# Designing a nanobody against a CopG-family ribbon-helix-helix protein

The target is a CopG-family ribbon-helix-helix protein from Corynebacterium.

Target sequence: MSSMRRPTKSKPITSAAQSMQRVPKQEVQLNVRITPEMKRDLRRLAADQDTTVTEILTELIRKHLANNLSN

Starting nanobody, numbered sequentially along the chain: QVQLVESGGGLAKPGGSLRLSCVATGTSRSFIYMGWYRQAPGKDRELVAEIILRSTINYADSVKGRFTISRDDAKNAVYLQMSDLKSEDTAVYYCNIVEFGSRAGSLKLYDYWGQGTRVTVSS

This is the structural model for those sequences.
């Protein structure tokens, strides 16, 4: 009986459990060019509000689209 | 509650100057956008000048070289210095300020408009 199994190790978390436990945001990279001043100002705002440039831009884009689609 | 108070409008002669002020009430704020808009009778509201974030400034072509926008963060204020006024500048001028902040644990944009201040340039 020597080497029993090693293990089973970790049981894999099932797909559904993994999905329920942690559903990652569906985020992808978007590469754009902006002015150095705007990039610096965005980073400063993120630090001041204890957030990220991603969250700032996401909220700006959402608000713009909501305003234009509602109008 | 934030309210915007515009002042500095009035009557001017062609070639004259006026300085518009817009002061936000309340405590210190994190404003990400400050702009001046105007609406002449029978026309749509149009952008005059804006500060995006802290450093990006844009002007309508019709006012470039004559108007200057500025901000004073200590006073929660934005200003529009208007020089070389023309009859075409006659309008009601509105201040627009956008705040980005956390309320109830959620980051949101809050958009504020002033009541307007009238500028009349009589020829």
């Amino acid at each position: 009986m020597s080497s029993m199994r090693r293990p089973t190790k970790s049981k894999p978390i099932t797909s559904a459990a993994q999905s329920m436990q942690r559903v990652p945001k569906q985020e992808v990279q978007l590469n754009v060019r902006i002015t150095p001043e705007m990039k610096r100002d965005l980073r400063r705002l993120a630090a001041d509000q204890d957030t990220t440039v991603t969250e700032i831009l996401t909220e700006l884009i959402r608000k713009h689209l909501a305003n234009n689609l509602s109008n | 509650q934030v309210q915007l108070v515009e002042s500095g409008g009035g009557l001017a002669k062609p070639g004259g100057s006026l300085r518009l002020s817009c002061v936000a009430t309340g405590t210190s704020r994190s404003f990400i956008y400050m702009g001046w808009y105007r609406q002449a009778p029978g026309k749509d509201r149009e952008l005059v000048a804006e500060i995006i974030l802290r450093s990006t400034i844009n002007y309508a072509d019709s006012v470039k070289g004559r108007f200057t926008i500025s901000r004073d963060d200590a006073k929660n204020a934005v200003y529009l210095q208007m020089s070389d006024l023309k009859s075409e500048d006659t309008a009601v001028y509105y201040c627009n300020i956008v705040e980005f902040g956390s309320r109830a644990g959620s980051l949101k944009l809050y958009d504020y408009w002033g009541q307007g201040t009238r500028v009349t340039v009589s020829s």

All structures and binding effects here are computed predictions, and none was measured at the bench.

## The CDR1 and CDR2 loops

The binder's I32, in CDR1, rests against the target's L45, while L53, in CDR2, meets the target's D41 and L42. What would you expect from I32V/L53Y? A predicted decline, with no reliable binding orientation. Either shortening position 32 or enlarging position 53 could spoil the fit, so the starting design stays.

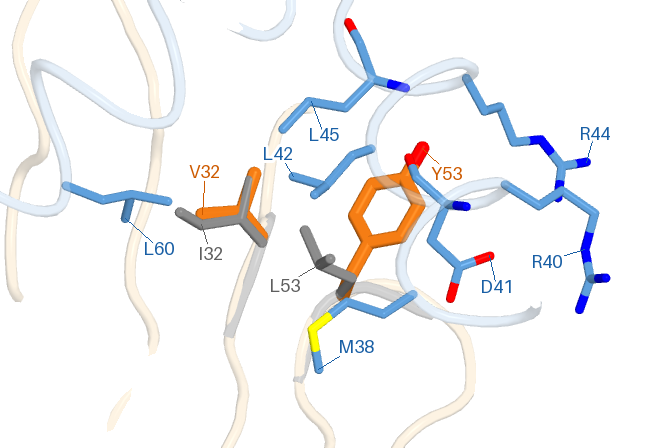
I32V/L53Y near the target's D41, L42 and L45, with old side chains in gray, new ones in orange and target residues in blue. These views use one predicted model apiece and draw its polar contacts as dashes; only those that persist from model to model count as bonds in the text.

The binder's R54 touches the target's D41 and R44 and makes a backbone hydrogen bond to D41. Does R54Y compromise recognition? No, predicted recognition improves, making this the best design so far. Tyrosine keeps those contacts, reaches the target's L45 and hydrogen-bonds to D48. It also removes a positive charge from beside the target's R44, which probably relieves repulsion.

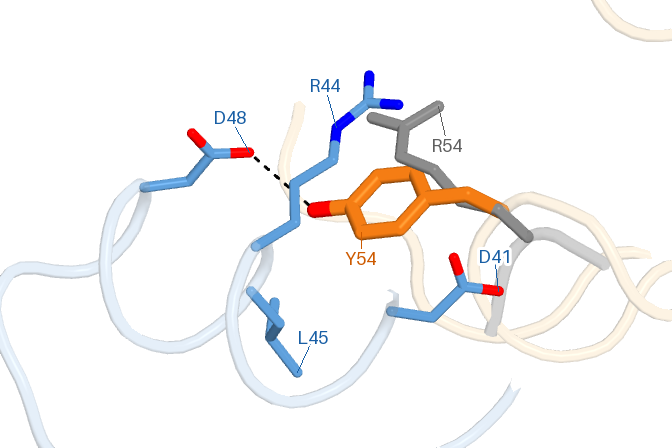
R54Y with the target's D41, R44, L45 and D48.

## CDR3 and CDR2 against the helices

In CDR3, L109 lies against the target's L60 and K63, with a backbone hydrogen bond to K63. Is L109I a good idea or a bad one? Neither, really: predicted binding holds steady. Isoleucine keeps these contacts and adds the target's E59, so a similar hydrophobic side chain seems to serve equally well. Leucine stays.

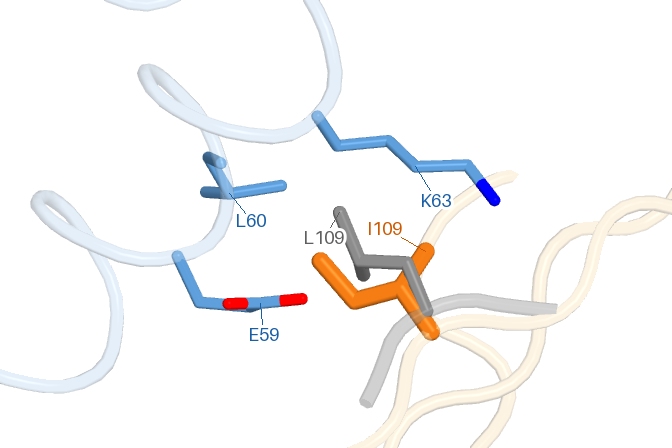
L109I beside the target's E59, L60 and K63.

The binder's F100, also in CDR3, contacts the target's I56 and E59. Is F100L tolerated without loss of affinity? Yes, and predicted affinity even improves, so it is carried forward. Leucine touches the target's L45 and I56, and the binder's L107 shifts from the target's T51 to I56. A smaller, branched side chain may nestle between these hydrophobic residues better than a flat ring.

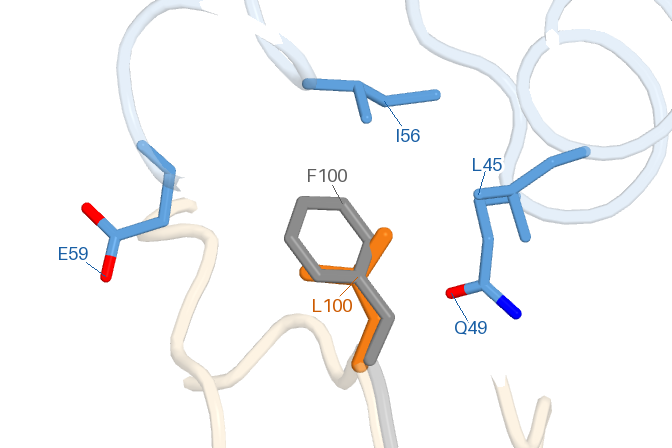
F100L among the target's L45, Q49, I56 and E59.

Back in CDR2, L53 sits against the target's D41 and L42. Does L53S compromise binding relative to the best design so far? Yes, the prediction is far worse, and the binder's placement becomes uncertain. Serine is small and polar, and probably cannot replace leucine's hydrophobic contact with L42.

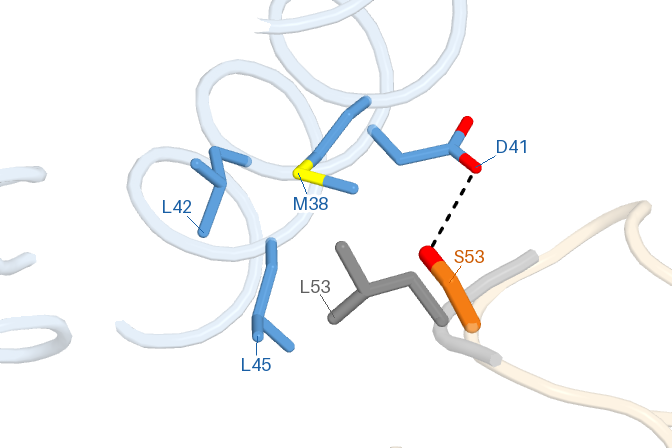
L53S near the target's M38, D41, L42 and L45.

The binder's L107 touches the target's E55 and I56, and L109 touches E59, L60 and K63. If you tried L107W/L109W, what would you anticipate? A steep predicted decline, with no dependable model of the complex. Two tryptophans may be too bulky here, though one alone could be responsible.

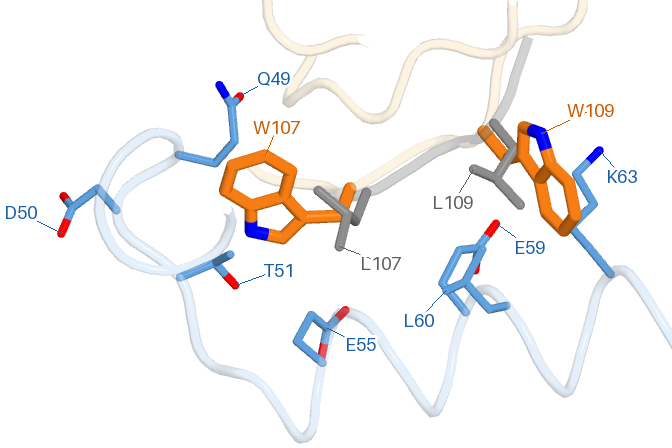
L107W/L109W with the target's T51, E55, E59, L60 and K63.

The binder's L100 meets the target's L45 and I56, and L107 meets E55 and I56. Does L100Q/L107H compromise recognition? Yes, predicted recognition suffers badly, and no convincing binding mode emerges. Both replacements bring polar groups toward a hydrophobic patch, a plausible cost that this mutant cannot divide between them.

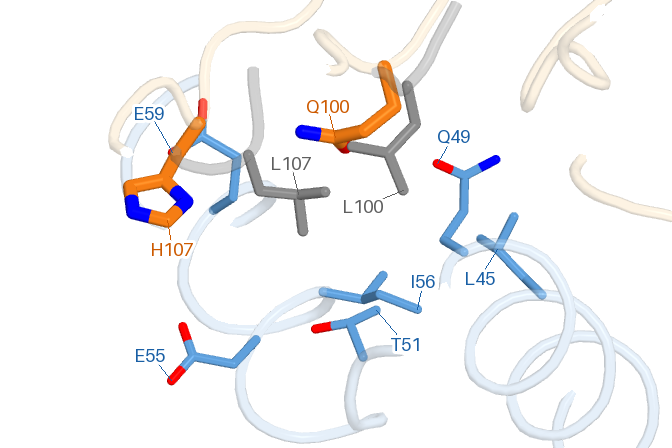
L100Q/L107H near the target's L45, E55 and I56.

The binder's L109 leans on the target's E59, L60 and K63. What about L109H, good idea or bad? Bad: predicted binding drops sharply, and the docking is unreliable. Since isoleucine was accepted, this spot probably wants an aliphatic side chain against L60 and the carbon stretches of E59 and K63, which a polar ring supplies poorly.

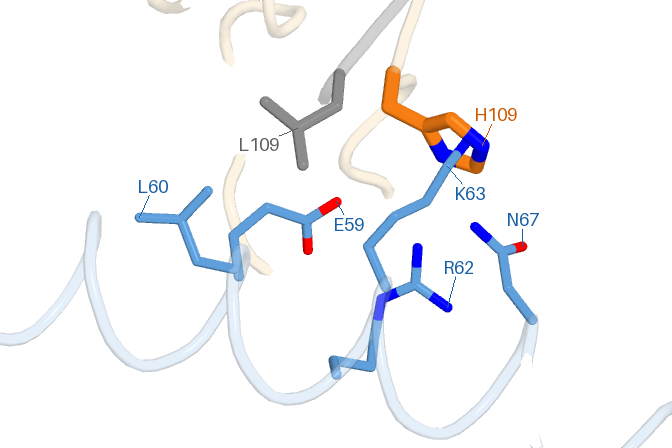
L109H beside the target's E59, L60 and K63.

In CDR2, I52 only grazes the target's M38 and D41, while L100 in CDR3 contacts L45 and I56. Is I52L/L100F tolerated without loss of affinity? No, predicted affinity falls a long way, and the complex cannot be modelled with confidence. Restoring phenylalanine undoes an earlier gain, but I52L may contribute too.

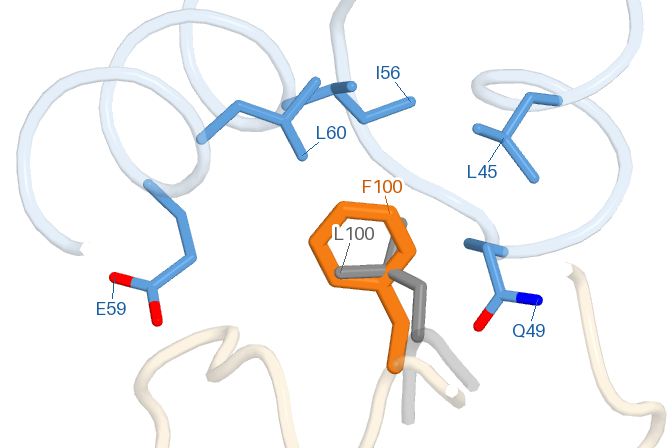
The L100F replacement among the target's L45, I56 and E59.

## Around the rim of the interface

The binder's T56, in CDR2, just brushes the target's M38 and D41. Does T56R compromise binding relative to the best design so far? Yes, it is predicted to bind less well. Arginine makes the same faint contacts, so they do not explain the loss.

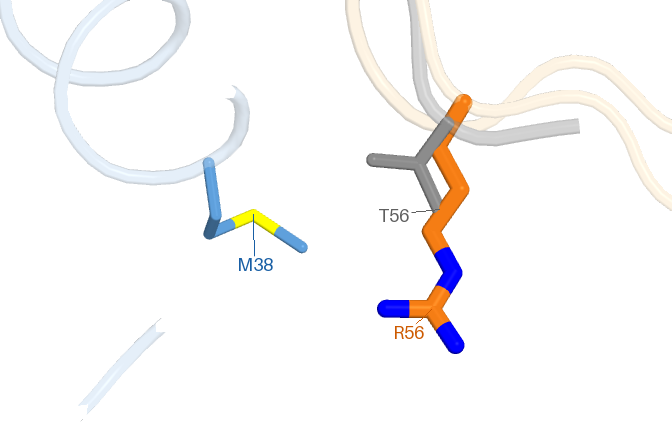
T56R near the target's M38.

In CDR3, G101 skims the target's Q49, and S102 has no consistent partner. What would you expect from G101K/S102N? A predicted improvement, and the pair joins the best design so far. K101 still only skims Q49, but N102 lies against it, hydrogen-bonds to it through its own backbone, and bonds to the target backbone at Q49 and D50.

Elsewhere, the binder's D73 gains a salt bridge to the target's R44, while L100 loses touch with L45 and I56. Asparagine's amide is well suited to an exposed loop backbone and is a plausible source of the gain, but neither replacement was tried alone.

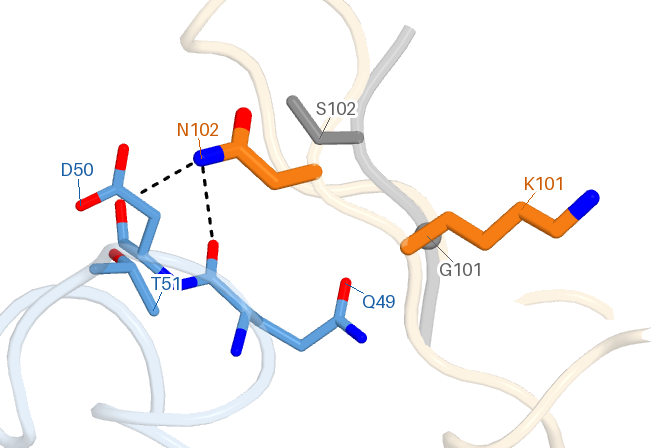
G101K/S102N beside the target's Q49, D50 and T51.

## The helical face and the neighboring loop

The binder's L53 contacts the target's D41 and L42, and Y54 contacts D41, R44 and L45. Does L53R/Y54W compromise recognition? Yes, the predicted loss is large, and the binder has no trustworthy placement. A charge beside the target's L42, a bulkier ring at position 54, or both could be the cause.

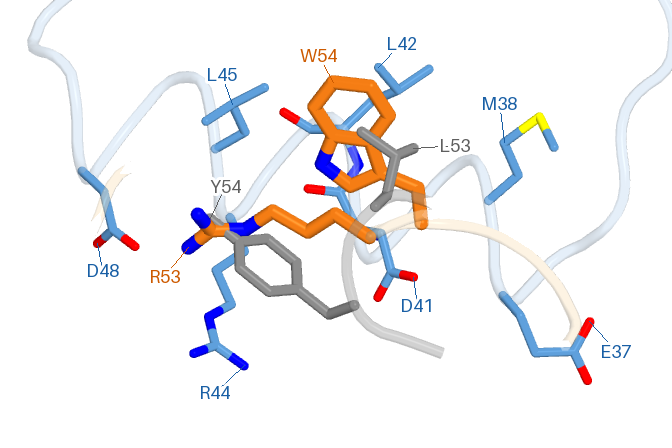
L53R/Y54W near the target's D41, L42, R44 and L45.

The binder's L107 now spans the target's T51, E55, I56 and E59. Is L107I a good move or a bad one? Neither, as predicted binding barely changes. Isoleucine gives up the target's I56, but the binder's L100 regains that contact, which may compensate. Leucine is retained.

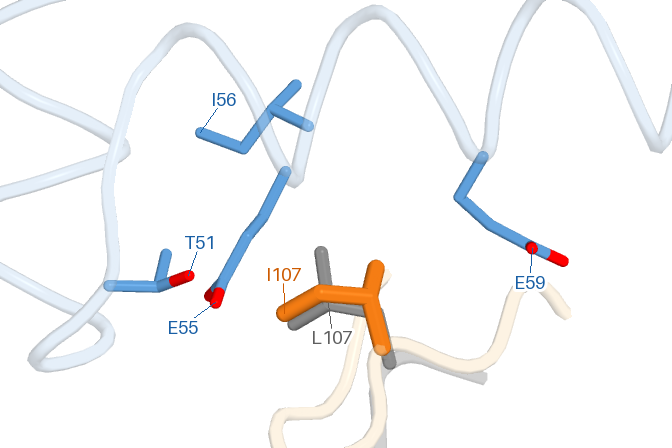
L107I among the target's T51, E55, I56 and E59.

That leaves the binder's L107 against the same target residues, including the acidic E55 and E59. Is L107R tolerated without loss of affinity? No, predicted affinity falls. Arginine keeps the T51 contact but leaves the acids, bonding instead to the target backbone at Q49 and D50. The binder's N102 loses its hydrogen bonds to Q49, and the D73 salt bridge disappears. The arginine may be competing with N102 for the same loop.

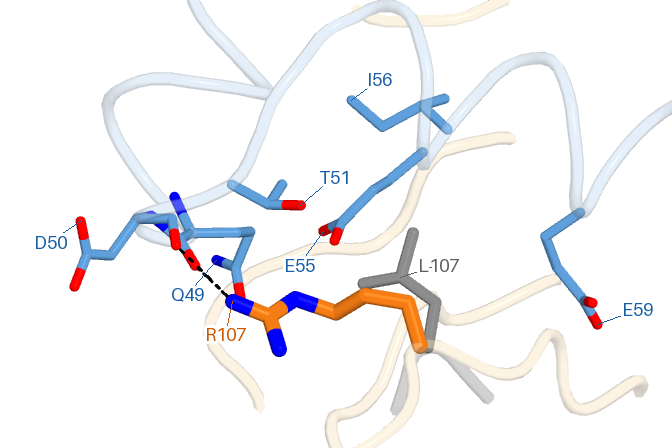
L107R with the target's Q49, D50, T51, E55 and E59.

## CDR2 and the helix around D41

The binder's I52 makes only glancing contact with the target's D41. Does I52V compromise binding relative to the best design so far? No, the two are predicted to bind about equally. Valine just brushes the target's M38 and D41, suggesting that the missing methyl group did little at the interface. Isoleucine stays.

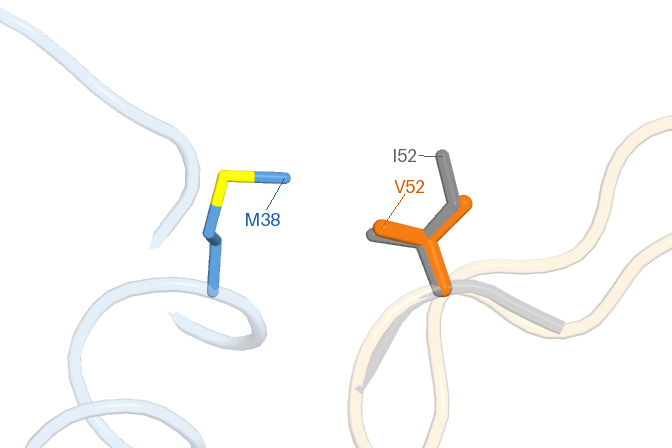
I52V near the target's M38.

The binder's Y54 lies along the target's D41, R44 and L45, with a backbone hydrogen bond to D41. If you tried Y54L, what would you anticipate? Another predicted gain, and the replacement is kept. Leucine preserves those contacts, while the binder's L53 now also reaches the target's M38 and L45, and I32 reaches L60. The D73 salt bridge is lost. A compact hydrophobic side chain probably lets its neighbors settle closer.

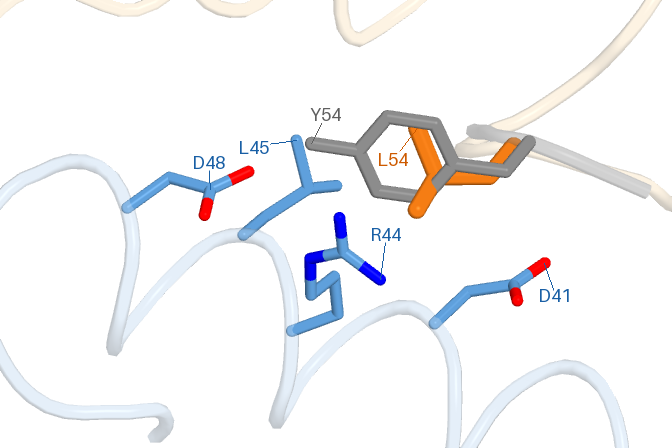
Y54L with the target's D41, R44, L45 and D48.

The binder's L54 now holds that position against the target's D41, R44 and L45. Does L54R compromise recognition? Yes, predicted recognition weakens, so leucine remains. Arginine loses the L45 contact, and the contacts just gained by the binder's I32 and L53 vanish. Its charge again sits close to the target's R44, supporting the idea that repulsion held back the starting design.

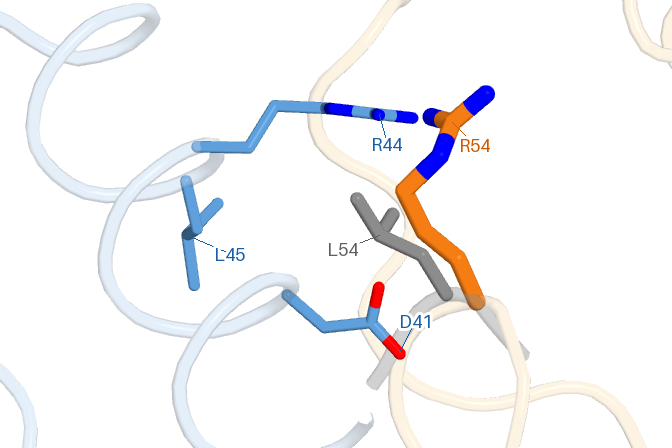
L54R beside the target's D41, R44 and L45.

## What this target wants from a binder

The best design overall carries R54L/F100L/G101K/S102N. It is predicted to bind far better than the start, with a confidently modelled interface.

Final sequence: QVQLVESGGGLAKPGGSLRLSCVATGTSRSFIYMGWYRQAPGKDRELVAEIILLSTINYADSVKGRFTISRDDAKNAVYLQMSDLKSEDTAVYYCNIVELKNRAGSLKLYDYWGQGTRVTVSS

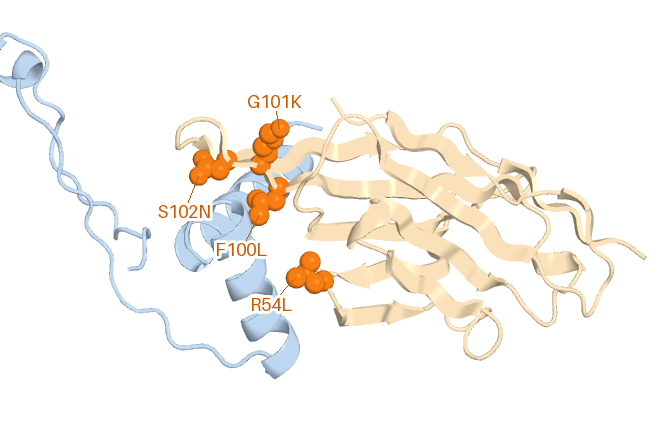
The final complex, with the target in pale blue, the binder in pale orange and the side chains that differ from the start as orange spheres.

The predictions favor medium-sized aliphatic side chains against the target's helices. In CDR2, that means leucine at 53, covering the target's M38, D41, L42 and L45, and leucine at 54, where it beats tyrosine and both beat arginine. In CDR3, they favor leucine over phenylalanine at 100, near the target's I56, and accept leucine or isoleucine at 107 and 109. The binder's I32 adds contact with the target's L45 and L60.

Hydrogen bonds complete the modelled interface. The binder's S55 bonds to the target's R40 and D41, and S30 to Q49, although neither serine was varied. N102, favored together with K101, engages the target's Q49 and D50.

The predictions argue against serine at binder position 53, histidine at 109, and arginine at 54, 56 or 107. Pairs of replacements that put large rings or polar groups at the leucine positions also fare poorly. Acidic residues on this target are no guarantee that a positive charge will help: the favored designs cover its hydrophobic patches with compact side chains and satisfy the polar groups around them.